# Fitting a minibinder to a bacterial thioesterase

An oily protein surface poses an awkward chemical problem. Burying it is favorable, but hydrophobic contacts have little sense of direction, so a binder must rely on shape and a few polar groups to settle in one place. The site on this bacterial thioesterase is rich in methionine, leucine and isoleucine, interspersed with tyrosines, charged side chains and exposed backbone.

The target sequence: MLAKLPMAYLAGLRIATLTSELASVTIPYKYINKNPFNSIYFACLSMAAELSTGALCMMYVYRAHPAISMLVVHMEADFTKKAVGTITFTCQDGQLIQQAVETTKAAGQGVTVTATSIGTDERGEQVAIFRYTWSLKAKTGS

The starting binder, with three helices and 63 residues: MTANEILRIAVDYGLKGLREGPSQMSDFGISFGLSLVNEYMDSDLEPDVREQAEEFMRKVEAQ

In silico complex, binder last:
Amino acid sequence: MLAKLPMAYLAGLRIATLTSELASVTIPYKYINKNPFNSIYFACLSMAAELSTGALCMMYVYRAHPAISMLVVHMEADFTKKAVGTITFTCQDGQLIQQAVETTKAAGQGVTVTATSIGTDERGEQVAIFRYTWSLKAKTGS
Amino acid sequence: MTANEILRIAVDYGLKGLREGPSQMSDFGISFGLSLVNEYMDSDLEPDVREQAEEFMRKVEAQ
């Protein structure tokens, strides 16, 4: 059973907030997530950031007509503080993503959109900034 | 968006992820479904949405 669960779920990622404009994802400080220096592994932080941006994409592409594929094509990150405790990744780019979805539907071509996710610790201090570039491609002839 | 609308979407993505086998998007869909079931299962849900969410959870447990 556990072999089939996604790593993001096993790491304890939770979508804490999801609106048309904002998604937030929490990742706890757990043994499975921590590196030898007692901070959260970069890969675990990246999964949480990715989900915060991807959740907004998924909401806007859901049952779109024509159908729209989504794929991460680029990511970059800046790490500004040691990630200890529960980290919250917040993406506020829902409107930007909505516009990208409407653009690919109108143009019939792929578009990219870069969404920013900011990770904050329990004190509200920034620990990381991720930028995820999603390719959204409406299927022509649908 | 209502809790019913959100959970319906989340469960649809989760069930799709389970059907299609391992991939980045399947993992995303399953994580999306699991997280939102945890968040919204206690809401005032329509019976069909609750039944779909319960089916998704049973299938996750059977993995």
């Amino acid at each position: 059973m556990l072999a089939k669960l996604p790593m993001a779920y096993l790491a304890g990622l939770r979508i804490a907030t999801l609106t048309s404009e904002l998604a937030s994802v929490t990742i706890p400080y757990k043994y499975i997530n921590k590196n030898p220096f007692n901070s959260i592994y970069f890969a675990c932080l990246s999964m949480a950031a990715e989900l915060s941006t991807g959740a907004l994409c998924m909401m806007y592409v859901y049952r779109a007509h024509p159908a729209i594929s989504m794929l991460v094509v680029h990511m970059e990150a800046d790490f500004t503080k040691k990630a200890v405790g529960t980290i919250t990744f917040t993406c506020q780019d829902g409107q930007l993503i909505q516009q990208a979805v409407e653009t690919t539907k109108a143009a019939g071509q792929g578009v990219t959109v870069t969404a920013t996710s900011i990770g904050t610790d329990e004190r509200g201090e920034q620990v990381a900034i991720f930028r995820y570039t999603w390719s959204l491609k409406a299927k022509t002839g649908s | 968006m209502t809790a019913n609308e959100i959970l319906r979407i989340a469960v649809d993505y989760g069930l799709k992820g389970l059907r299609e086998g391992p991939s980045q998007m399947s993992d995303f869909g399953i994580s999306f479904g699991l997280s939102l079931v945890n968040e919204y299962m206690d809401s005032d849900l329509e019976p069909d949405v609750r039944e779909q969410a319960e089916e998704f959870m049973r299938k996750v447990e059977a993995q």

Every structure and binding effect described here was computed rather than measured. Each trial altered the working design, meaning the best variant so far, and was compared with it.

## The first helix and the edges of the site

Trial 1 made p.Ile9Trp + p.Gln63Leu. In the binder's first helix, Ile9 rested against target Met59 and Tyr62, while the terminal Gln63 touched target Lys4 and shared a backbone hydrogen bond with target Met1. The variant was predicted to be affinity-lowering. No reliable bound arrangement emerged, so although tryptophan may have been too bulky, neither change could be singled out.

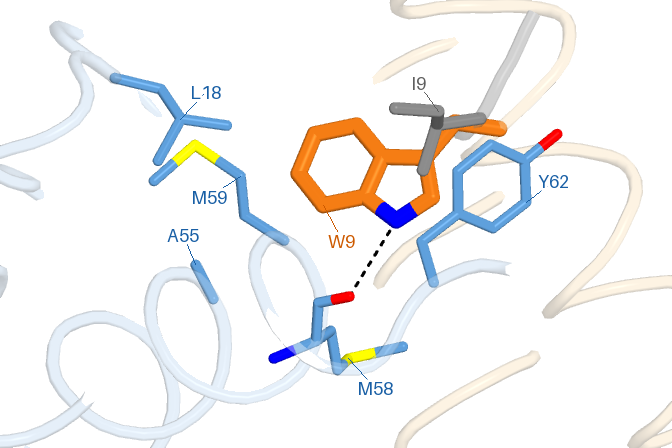
The p.Ile9Trp change, with the old side chain in gray, the new one in orange, and target residues including Met59 and Tyr62 in blue. Throughout, dashed lines are the polar contacts of just the one model drawn; the discussion ignores those that don't recur across predictions.

Trial 2, p.Ile9Ala + p.Gln24Glu, shortened the same isoleucine and put a charge in place of Gln24, which grazed target Glu50 and Leu71. Predicted binding moved in neither direction. Ala9 still reached target Met59 and Tyr62, Glu24 found no lasting partner, and binder Met1 picked up target Ser20. A small nonpolar group apparently sufficed at position 9.

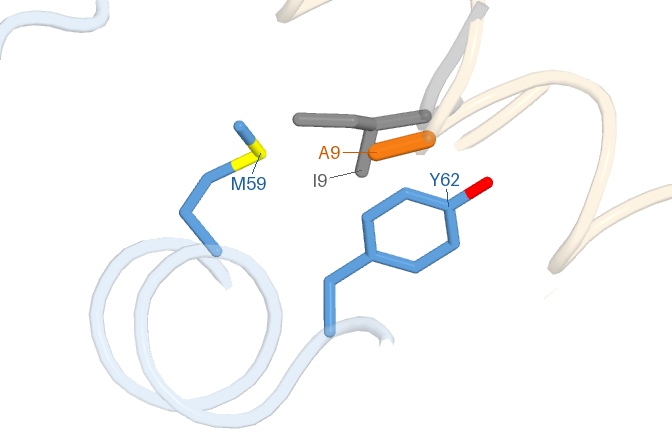
The p.Ile9Ala change beside target Met59 and Tyr62.

Trial 3 introduced p.Ser35Tyr + p.Glu39Ile in the second helix, where Ser35 lay against target Ile15 and Glu39 brushed target Ile15 and Ala16. Modelled recognition of the target was poorer than in the working design. The binder could not be placed with confidence, leaving crowding by the tyrosine ring as only a guess.

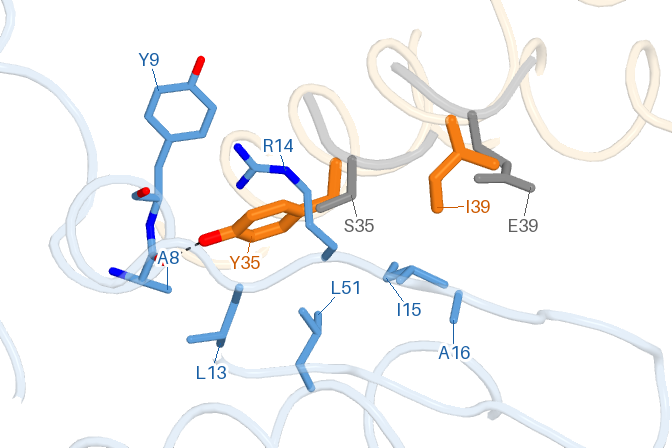
The p.Ser35Tyr + p.Glu39Ile changes near target Leu13, Arg14, Ile15 and Ala16.

Trial 4 combined p.Asp27Glu + p.Ser31Leu. Asp27 contacted target Pro6, and Ser31 skimmed target Pro6, Ala8 and Tyr9. The pair was computed to be roughly affinity-preserving and was not kept. Leu31 settled against those residues and target Leu51, and binder Asn38 gained a hydrogen bond to target Tyr9, but Glu27 loosened from Pro6. Gains and losses may have cancelled.

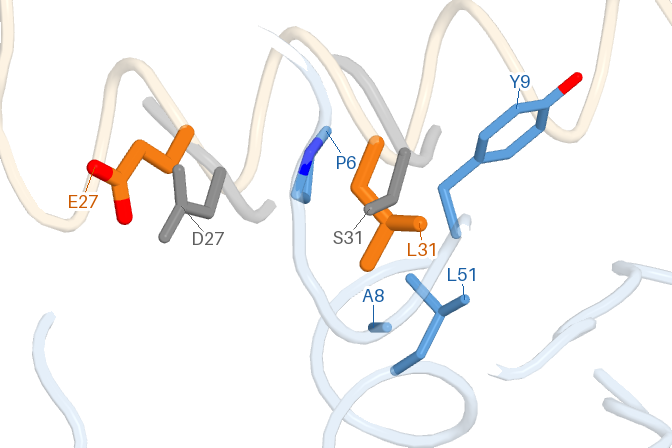
The p.Asp27Glu + p.Ser31Leu changes with target Pro6, Ala8, Tyr9 and Leu51.

Trial 5, p.Ile9His, replaced only the isoleucine lying against target Met59 and Tyr62. The predicted direction of binding was downward. There was no dependable pose to inspect, but a polar ring plausibly suited these neighbors less than an aliphatic side chain did.

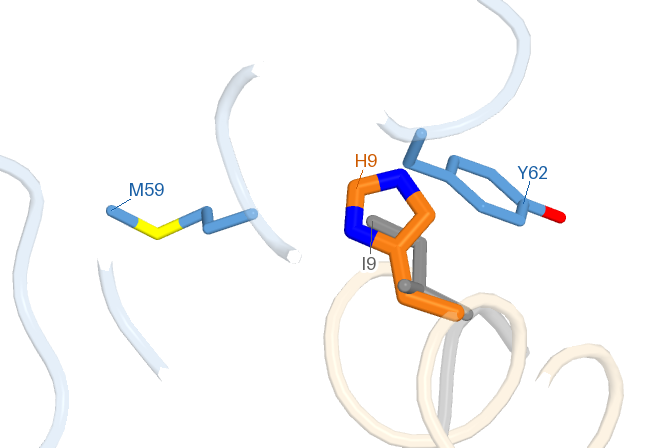
The p.Ile9His change beside target Met59 and Tyr62.

## The start of the second helix

Trial 6, p.Met25Glu, put a charge where the binder's methionine met target Met70. Computed recognition was about equal to that of the working design, which stayed unchanged. Glu25 lay against target Ser69, and binder Gln24 engaged target Leu71 and Val72, hydrogen bonding to the latter's backbone. That may have offset the contacts lost by binder Ile30 with target Pro6 and by binder Phe32 with target Met59.

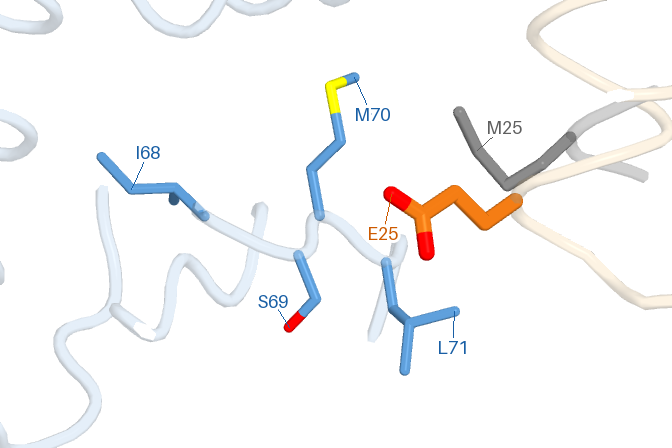
The p.Met25Glu change near target Ser69, Met70 and Leu71.

Trial 7 made p.Phe28Leu, removing a ring that sat among target Glu50, Leu51, Gly54, Met58 and Trp134. The variant was predicted to be affinity-enhancing and became the working design. Leu28 kept all those neighbors except Gly54, and binder Gln24 again met target Leu71 and bonded to the Val72 backbone. The smaller hydrophobe probably let this end of the helix seat more comfortably.

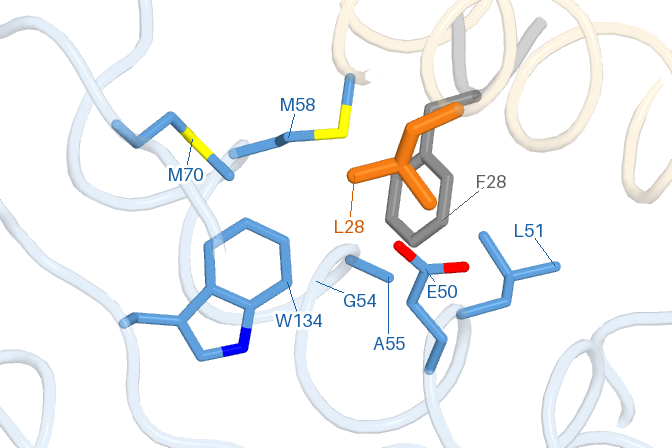
The p.Phe28Leu change among target Glu50, Leu51, Met58 and Trp134.

## Along the target's strand

Trial 8 tested p.Ser35Ala. In the working design, Ser35 touched target Arg14 and Ile15 and shared a backbone hydrogen bond with Ile15. Predicted binding showed no clear shift, so serine stayed. Ala35 preserved those interactions and added target Leu13, while binder Asn38 formed hydrogen bonds with target Leu13 and Arg14. The serine hydroxyl seemed dispensable, consistent with a bond made through the main chain.

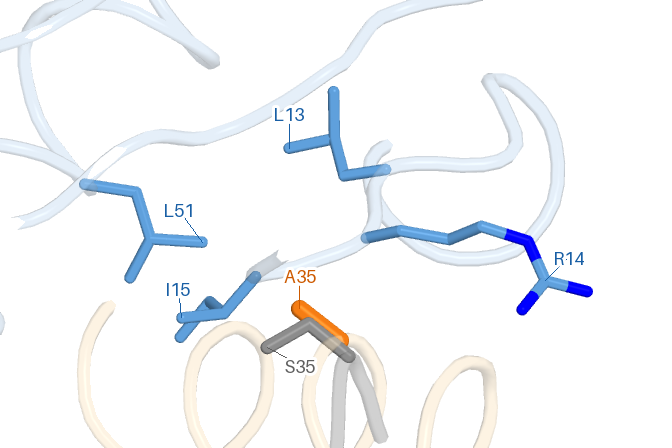
The p.Ser35Ala change beside target Leu13, Arg14, Ile15 and Leu51.

Trial 9, p.Ser35Thr + p.Val60Ala, changed that serine along with a third-helix valine that touched target Leu5. Modelled recognition fell below that of the working design. Thr35 remained against target Arg14 and Ile15 but lost the backbone hydrogen bond, and Ala60 had no persistent contact. Either threonine's branch or the missing valine contact could have been responsible.

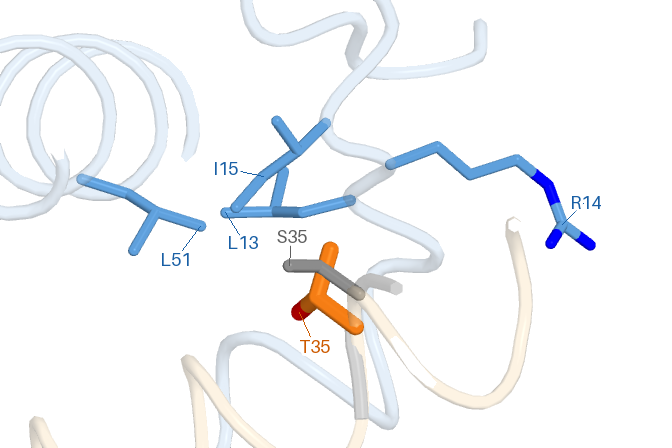
The p.Ser35Thr change with target Leu13, Arg14, Ile15 and Leu51.

Trial 10 paired p.Arg8Glu + p.Leu36Ala. Arg8 only grazed target Tyr62, whereas Leu36 leaned on target Ile15. The variant was predicted to be strongly affinity-enhancing, and both changes were carried forward. Glu8 and Ala36 made only glancing contact with those partners, but binder Met1 reached target Leu18, and binder Ser35 and Asn38 engaged target Leu13, Asn38 through a hydrogen bond to its backbone. Trimming the leucine may have let the helix settle along the strand, and the charge reversal may have suited nearby target Arg63. Neither change was tested alone.

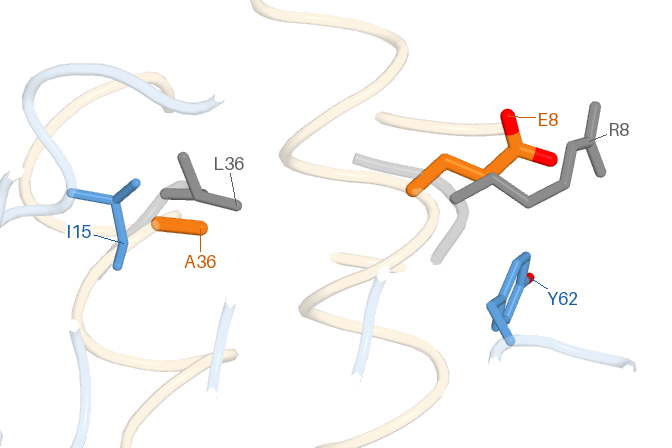
The p.Arg8Glu + p.Leu36Ala changes with target Ile15 and Tyr62.

Trial 11 made p.Met25Ile + p.Ser35Ala. Met25 now touched target Met58 and Met70, and Ser35 lay along target Leu13, Arg14 and Ile15. Computed binding moved upward, making this the working design. Ile25 contacted target Met70 and Trp134, and Ala35 retained the serine's interactions. Binder Leu34 gained target Ala8, while binder Gln63 lost a hydrogen bond to target Lys4. The earlier neutral result for alanine hinted that isoleucine contributed, though the background had since changed.

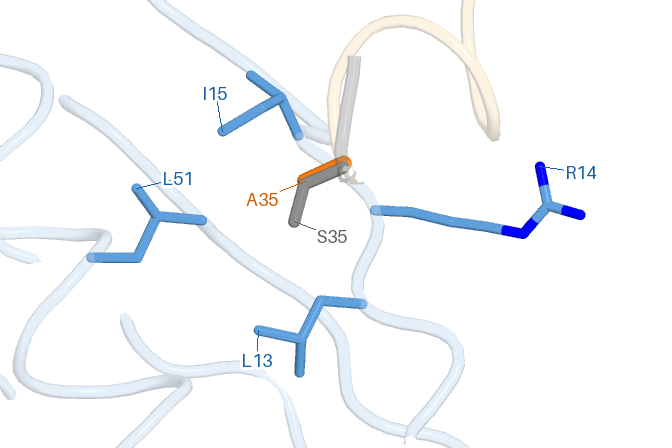
The p.Ser35Ala change against target Leu13, Arg14 and Ile15.

## The polar rim and the face of the second helix

Trial 12, p.Asp12Glu, lengthened a binder side chain that hydrogen bonded to target Tyr62 and formed a salt bridge with target Arg63. Predicted recognition was far poorer than in the working design. Glu12 still touched Tyr62, but both polar links were gone and the binder adopted a different pose. With the charge unchanged, the likely cause was an extra methylene displacing the carboxylate.

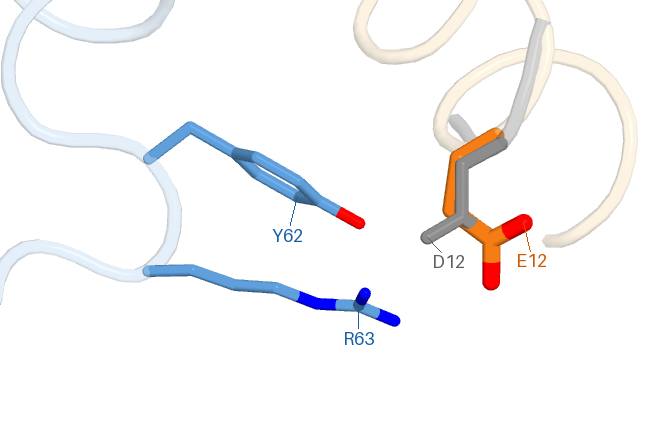
The p.Asp12Glu change near target Tyr62 and Arg63, with the old binder laid onto the new pose.

Trial 13 introduced p.Ser31Val + p.Ala35Ile. Ser31 lightly brushed target Ala8 and Leu51, and Ala35 held the backbone hydrogen bond to target Ile15. The pair was computed to be sharply affinity-lowering. Val31 met target Pro6 and Ala8, but Ile35 lost the backbone bond. Binder Asp12 also lost its polar links to target Tyr62 and Arg63, which binder Glu8 took over. As with threonine, branching at position 35 may have held the main chains apart.

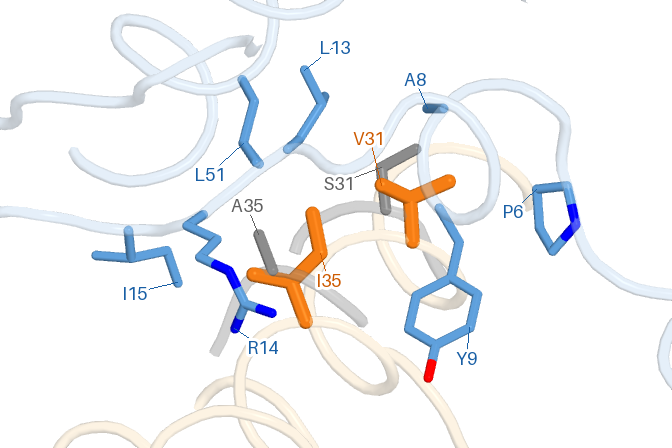
The p.Ser31Val + p.Ala35Ile changes near target Pro6, Ala8, Leu13, Arg14 and Ile15.

Trial 14, p.Phe32Glu, replaced a ring surrounded by target Ile15, Leu18, Leu51, Ala55 and Met58. Predicted binding went steeply downward. Glu32 no longer reached Ile15 or Leu18, and its carboxylate probably paid heavily for leaving water in such nonpolar surroundings.

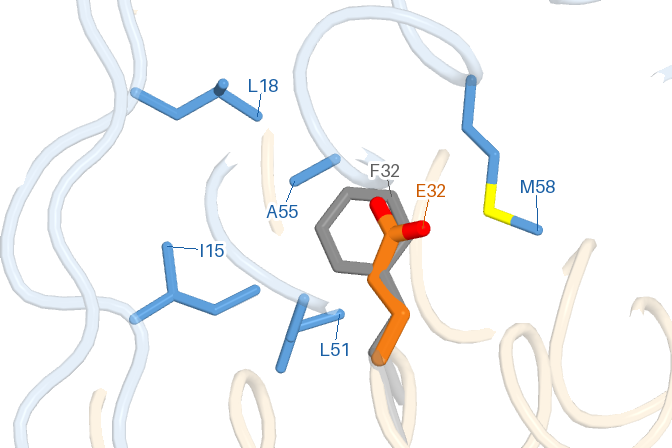
The p.Phe32Glu change among target Ile15, Leu18, Leu51, Ala55 and Met58.

Trial 15, p.Phe32Gln + p.Gln63Asp, exchanged the same ring for a neutral amide and altered the terminal residue that skimmed target Lys4. Modelled recognition was much poorer than in the working design. Asp63 formed a salt bridge with Lys4, but Gln32 lost the same contacts as glutamate had. This suggested that the trouble at position 32 went beyond charge to the loss of a large hydrophobic surface.

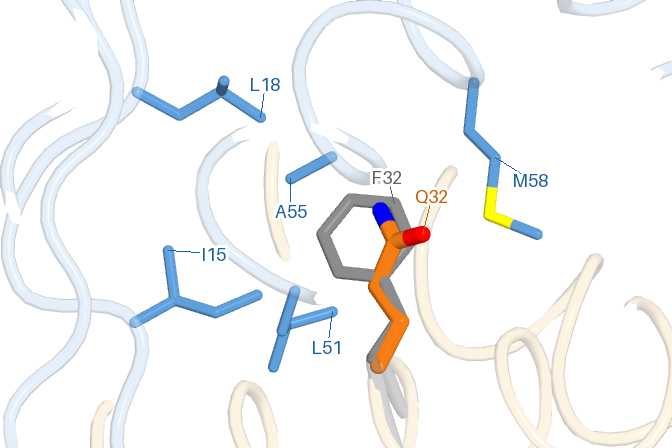
The p.Phe32Gln change among target Ile15, Leu18, Leu51, Ala55 and Met58.

Trial 16 made p.Ile25Tyr + p.Ala36Val. Ile25 sat against target Met70 and Trp134, while Ala36 scarcely reached target Ile15. The variant was predicted to be strongly affinity-lowering. Tyr25 traded target Trp134 for Met58, and Val36 pressed against Ile15. Binder Tyr40 lost its hydrogen bond to the Ile15 backbone, and binder Met1 and Leu34 left target Leu18 and Ala8, respectively. Added bulk at either position may have unseated the helix.

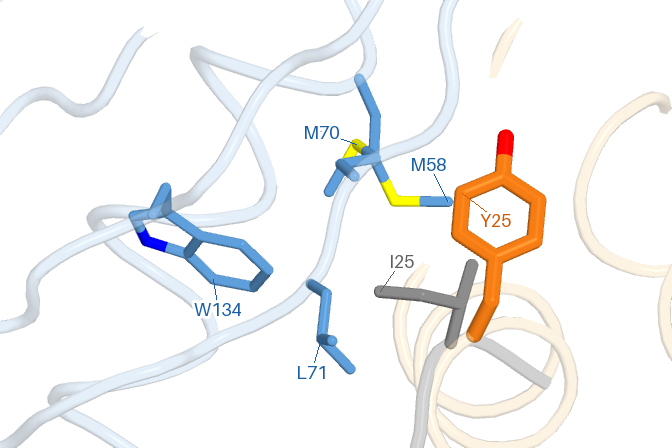
The p.Ile25Tyr change beside target Met58, Met70, Leu71 and Trp134.

## The whole interface

The best design came from trial 11 and carried p.Arg8Glu + p.Met25Ile + p.Phe28Leu + p.Ser35Ala + p.Leu36Ala. Its predicted binding was far better than that of the start, and its interface was modelled with confidence.

Its sequence: MTANEILEIAVDYGLKGLREGPSQISDLGISFGLAAVNEYMDSDLEPDVREQAEEFMRKVEAQ

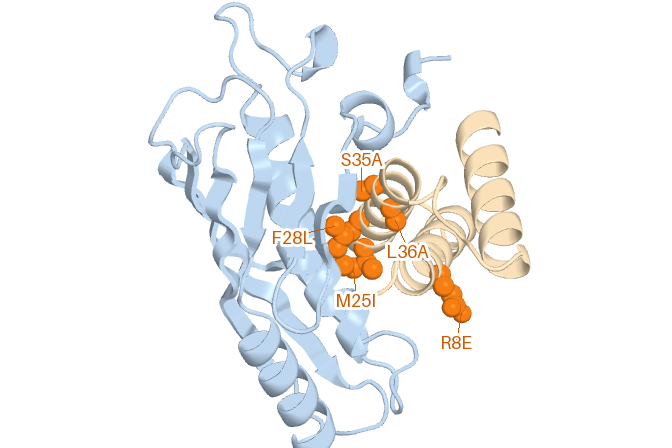
The whole final complex, with the target in pale blue, the binder in pale orange, and side chains that differ from the start as orange spheres.

The predictions favored a second helix with a hydrophobic center: Phe32 spanning target Ile15, Leu18 and the helix bearing Leu51 and Met58, with leucine preferred over phenylalanine at position 28. Isoleucine suited binder position 25, although glutamate was tolerated there in the starting background. Beside the target strand, the favored designs had small residues, alanine or serine at 35 and alanine at 36, with binder Asn38 and Tyr40 hydrogen bonding to the target backbone. Much of that size preference rested on paired changes.

On the first helix, the models favored aspartate at 12 for target Tyr62 and Arg63, and a modest nonpolar residue at 9. They argued against rings at 9, a longer acid at 12, polar replacements at 32, and probably bulky or branched side chains at 35 and 36.